# Mutations in an antibody Fv against a Bet v I/Major latex protein domain

How does an antibody cover a surface where nonpolar side chains lie among acidic ones? The site on this target, a Bet v I/Major latex protein domain-containing protein from flowering plants (Mesangiospermae), mixes the two across loops, strands and helices.

Target sequence: MGKLEFELEVKCSADKFWGGMKDTTVLFPKIFSNRFKSIEVVEGDGVNVGTVRLVKYTEDTPVITFAKEKVDLLDDTNKILGYSVIDGELMTHYKSLKGRIEVVPKGEGSLVKWSLEFEKASDEVPDPILMQEYASKAFIGLDTYLLKE

Starting Fv: VH: QVQLVESGGGVVRPGRSLRLSCAASGFTFSKHAMNWVRQAPGKGLEWVAYIFSKDSPGYYRDSVKGRFTISRDDSKNTLYLQMNSLRTEDTAVYYCARQVFGFYKNVDAQAGLDVWGLGTTVTVSS VL: DIVMTQSPLSLSVTPGEPASISCRSSQSLLYKEDINYLDWYLQKPGHSPQLLIYLASKRFSGVPDRFSGSGSGTEYTLKISRVEAEDVGVYYCMQAIRSPYTFGQGTKLEIK

Binder residues carry VH or VL, and all others belong to the target. Numbering is sequential along each chain. Every structure and binding effect here is computed rather than measured.

At the start, CDR-H2 lies against target F66 and D87 to E89, and CDR-H3 reaches E89, T92, H93 and V125. The VL loops mainly meet the target loop from D60 to V63.

## Round 1: VL I97T

It would seem that VL I97T leaves predicted affinity far lower. In CDR-L3, the isoleucine rests on target P62, and its backbone hydrogen-bonds to that of V63. The threonine variant has no reliable pose, so lost nonpolar contact is only an inferred cause. The start remains the running best.

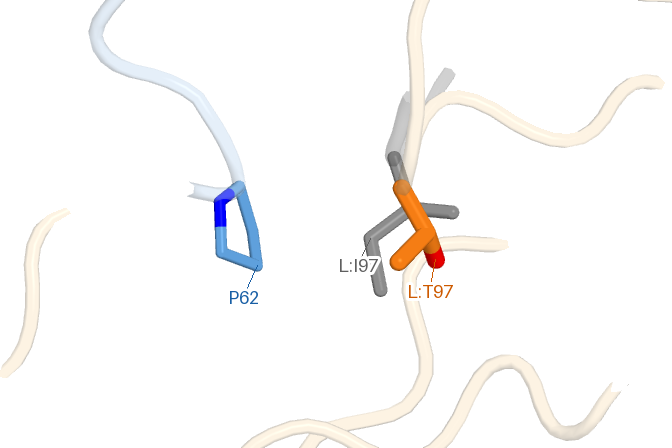
VL I97T beside target P62, with the old side chain gray, the new one orange and the target's residues blue. Here and below, any dashes link polar atoms that lie close in one sampled model; the text goes by what most predictions agree on, which may be fewer bonds.

## Round 2: VL I97A

Model output for VL I97A: severely impaired binding. Again the Fv cannot be placed with confidence, and the mutation is dropped. Alanine adds no polar group, so the shortcoming it shares with threonine may be too little bulk against target P62.

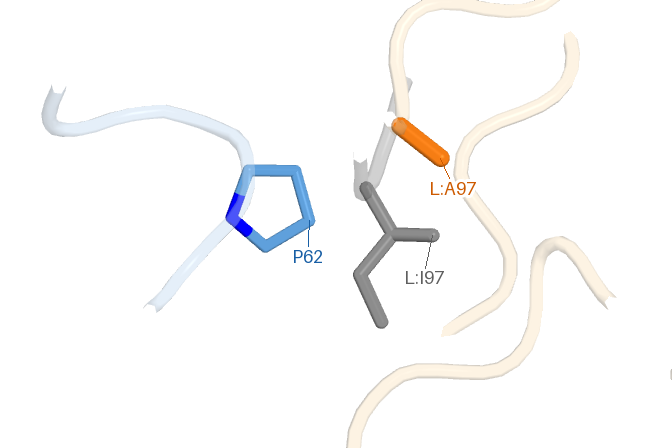
VL I97A beside target P62.

## Round 3: VL S99R

Owing to VL S99R, the complex is predicted to strengthen. Serine only grazes target E59, whereas arginine lies along E59 and T65, hydrogen-bonds to the backbone of Y57 and T58, and makes a backbone-to-backbone bond with E59. Its reach and positive charge probably suit this acidic loop.

Nearby, VL R98 trades its hydrogen bond to the D60 backbone for a salt bridge, and VL I97 loses its bond to V63. This variant becomes the running best.

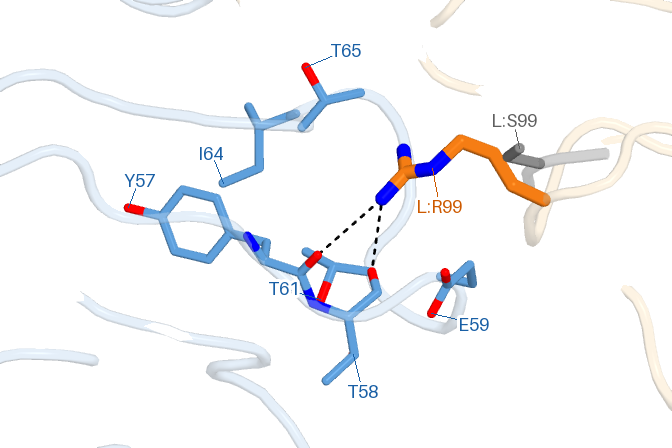
VL S99R among target Y57, T58, E59 and T65.

## Round 4: VL I97L

VL I97L appears inconsequential for predicted binding. With VL R99 present, the isoleucine only brushes target E59 to P62, while leucine settles against P62. Equal nonpolar bulk seems acceptable, although the smaller residues were tried in a different background. VL I97 stays.

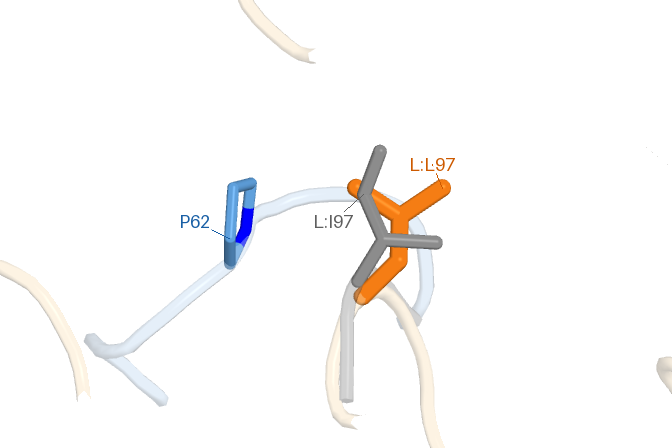
VL I97L beside target P62.

## Round 5: VH F52T/F103Y

Once VH F52T/F103Y is made, the binder is expected to grip far more loosely than the running best does. VH F52 covers target F66, G88 and E89, and VH F103 meets H93, V125 and P126. The variant yields no dependable pose. Removing one ring, adding a hydroxyl to the other, or both could be responsible, and neither mutation is kept.

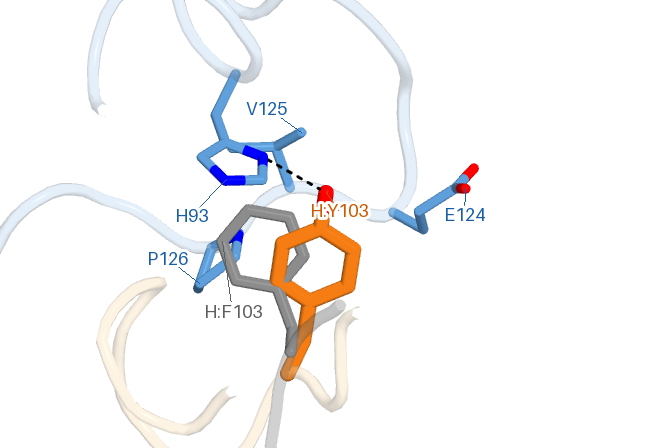
VH F103Y near target H93, E124, V125 and P126.

## Round 6: VH Q110M

It would seem that VH Q110M leaves computed affinity higher. Glutamine hardly reaches target V63, while methionine packs against it. A flexible nonpolar chain plausibly fits the valine better than an amide does. The mutation is carried forward.

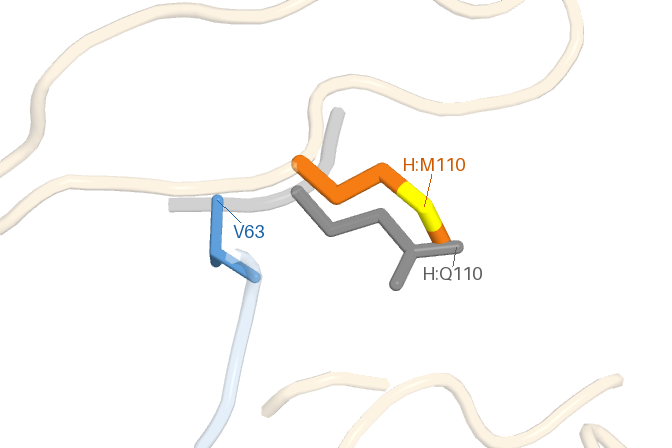
VH Q110M beside target V63.

## Round 7: VH S56M

Model output for VH S56M: impaired binding. Methionine keeps serine's contact with target F66 and adds L54. However, VH P57 loses L54 and K56, and VH S53 loses its hydrogen bond to D87. The larger side chain seems to displace its CDR-H2 neighbours, so VH S56 stays.

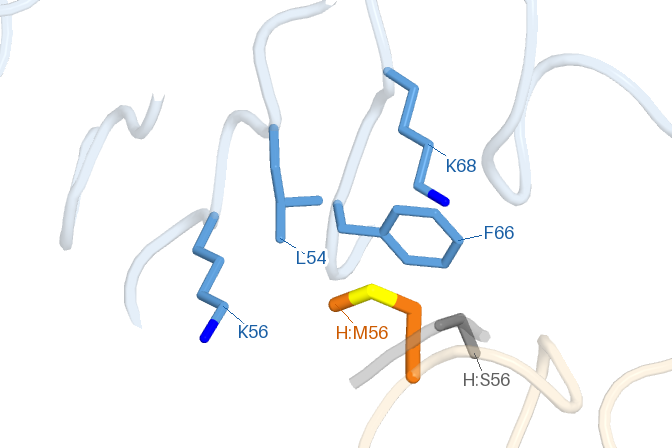
VH S56M among target L54, K56, F66 and K68.

## Round 8: VH F101S

Owing to VH F101S, the modelled complex weakens. Phenylalanine spans target V63, E89 and T92, while serine only skims T92. VH M110 picks up contact with E89, apparently too little to replace the ring. The running best is unchanged.

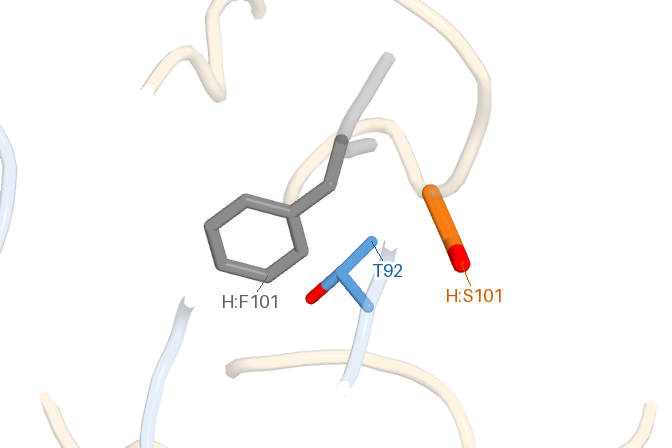
VH F101S near target T92, with the old binder laid onto the new pose.

## Round 9: VH D108L

VH D108L appears beneficial to predicted binding. Aspartate contacts only target V63, while leucine also reaches E89 and L90. The gain probably reflects wider nonpolar packing and the removal of a negative charge near E89. Elsewhere, VH F52 gains T92 and VH F103 gains Y94. The mutation joins the running best.

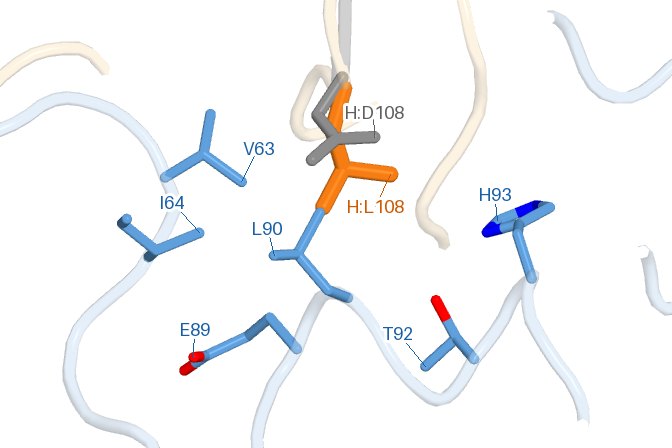
VH D108L among target V63, E89, L90 and H93.

## Round 10: VL Y31L

Once VL Y31L is made, the binder is predicted to hold the target more loosely than the running best does. Both side chains sit on target P62, but only tyrosine hydrogen-bonds to Y134. Losing that bond or the flat ring may explain the drop. VL Y31 stays.

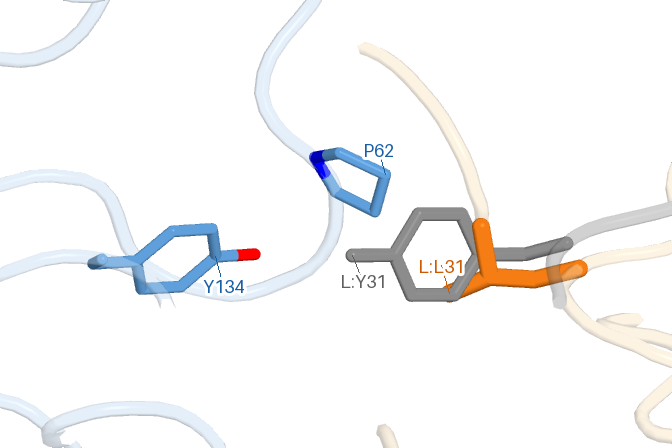
VL Y31L near target P62 and Y134.

## Round 11: VH G102K/M110H

It would seem that VH G102K/M110H leaves predicted affinity higher. The lysine, like the glycine before it, scarcely meets target H93, and histidine makes less contact with V63 than methionine does. VH L108 gains H93, but VH N106 loses P126, VH V107 loses L130, and VL Y31 loses its bond to Y134.

These contacts do not explain the improvement, and neither mutation can be credited alone. Both are carried forward.

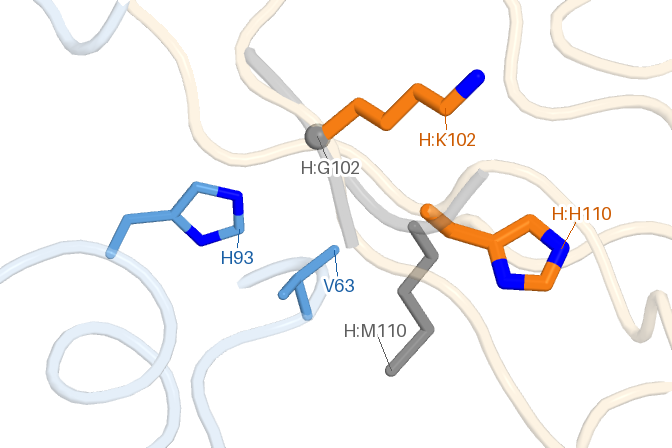
VH G102K/M110H with target V63 and H93.

## Round 12: VL R98K

Model output for VL R98K: essentially unaltered binding. Lysine preserves the contact with target E59 and the salt bridge to D60, adding some packing on D60. Either positive side chain seems to serve, and VL R98 stays.

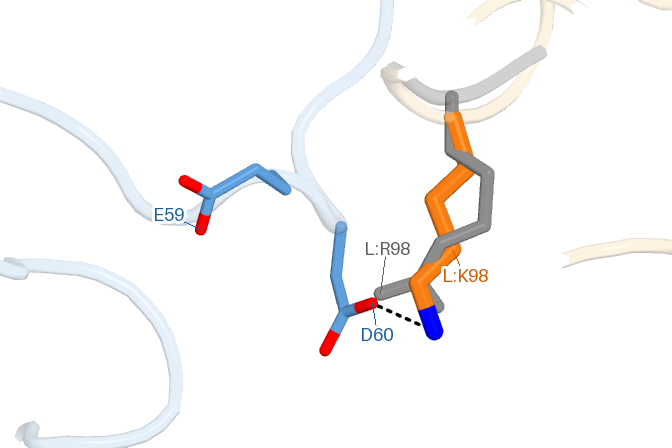
VL R98K beside target E59 and D60.

## Round 13: VH S53V/L108I

Owing to VH S53V/L108I, the complex is predicted to weaken greatly. Valine lacks the hydroxyl with which serine can bond to target D87, and it makes no lasting contact. Isoleucine, branched closer to the backbone, keeps H93 but loses V63, E89 and L90. Either loss could matter, and the pair is dropped.

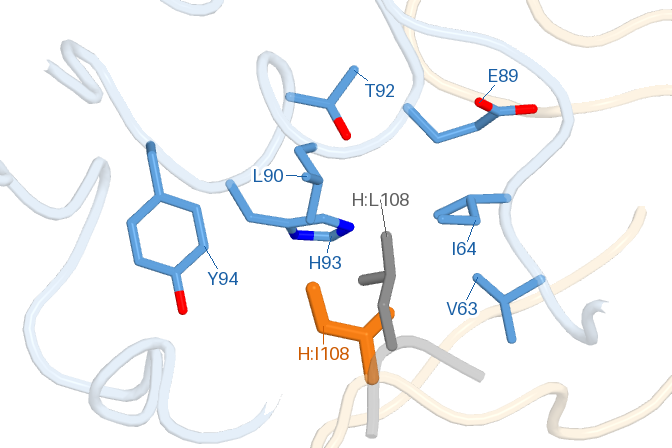
VH L108I with target V63, E89, L90 and H93.

## Round 14: VH Y59Q

VH Y59Q appears to make little difference to modelled binding. Glutamine still lies against target T65 but lacks tyrosine's hydrogen bond to its backbone. That bond may contribute little, or new contacts, such as VH V107 with L130, may offset it. VH Y59 stays.

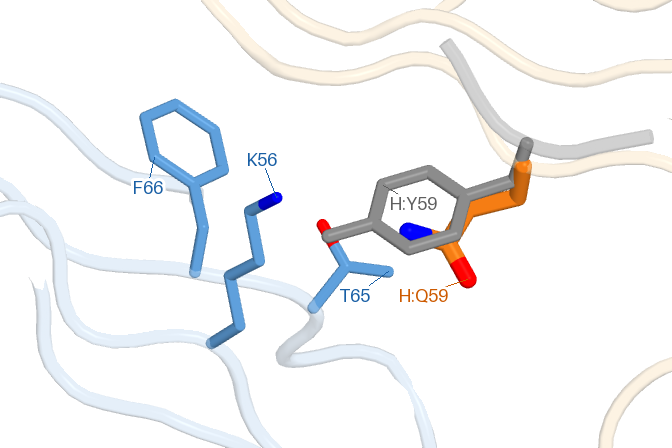
VH Y59Q near target K56, T65 and F66.

## The overall best design

The best design comes from round 11 and carries VH G102K/D108L/Q110H with VL S99R. Its predicted binding is far better than that of the start, and its interface is modelled with confidence.

Final Fv: VH: QVQLVESGGGVVRPGRSLRLSCAASGFTFSKHAMNWVRQAPGKGLEWVAYIFSKDSPGYYRDSVKGRFTISRDDSKNTLYLQMNSLRTEDTAVYYCARQVFKFYKNVLAHAGLDVWGLGTTVTVSS VL: DIVMTQSPLSLSVTPGEPASISCRSSQSLLYKEDINYLDWYLQKPGHSPQLLIYLASKRFSGVPDRFSGSGSGTEYTLKISRVEAEDVGVYYCMQAIRRPYTFGQGTKLEIK

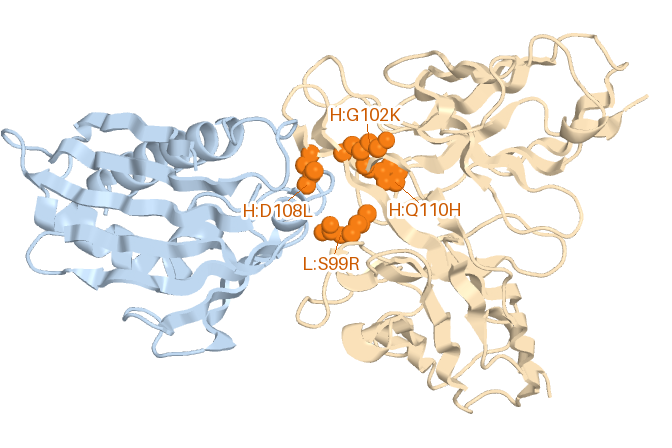
The whole final complex, target pale blue and binder pale orange, with side chains that differ from the start as orange spheres.

## What this target wants from a binder

At the acidic loop around target E59 and D60, the predictions favor positive side chains: arginine at VL 99, and arginine or lysine at VL 98. Near P62, they favor isoleucine or leucine at VL 97 and tyrosine at VL 31. Between V63 and the E89 helix, they favor nonpolar bulk, supplied by VH F101 and VH L108.

The best design also keeps aromatic VH F52 and VH F103 and the hydrogen bond from VH S53 to target D87, and it adds VH K102 with VH H110. The evidence for all five comes from paired mutations.

The predictions argue against small residues at VL 97 or VH 101, leucine at VL 31, aspartate at VH 108, and methionine at VH 56, where an added contact comes with losses for its neighbours.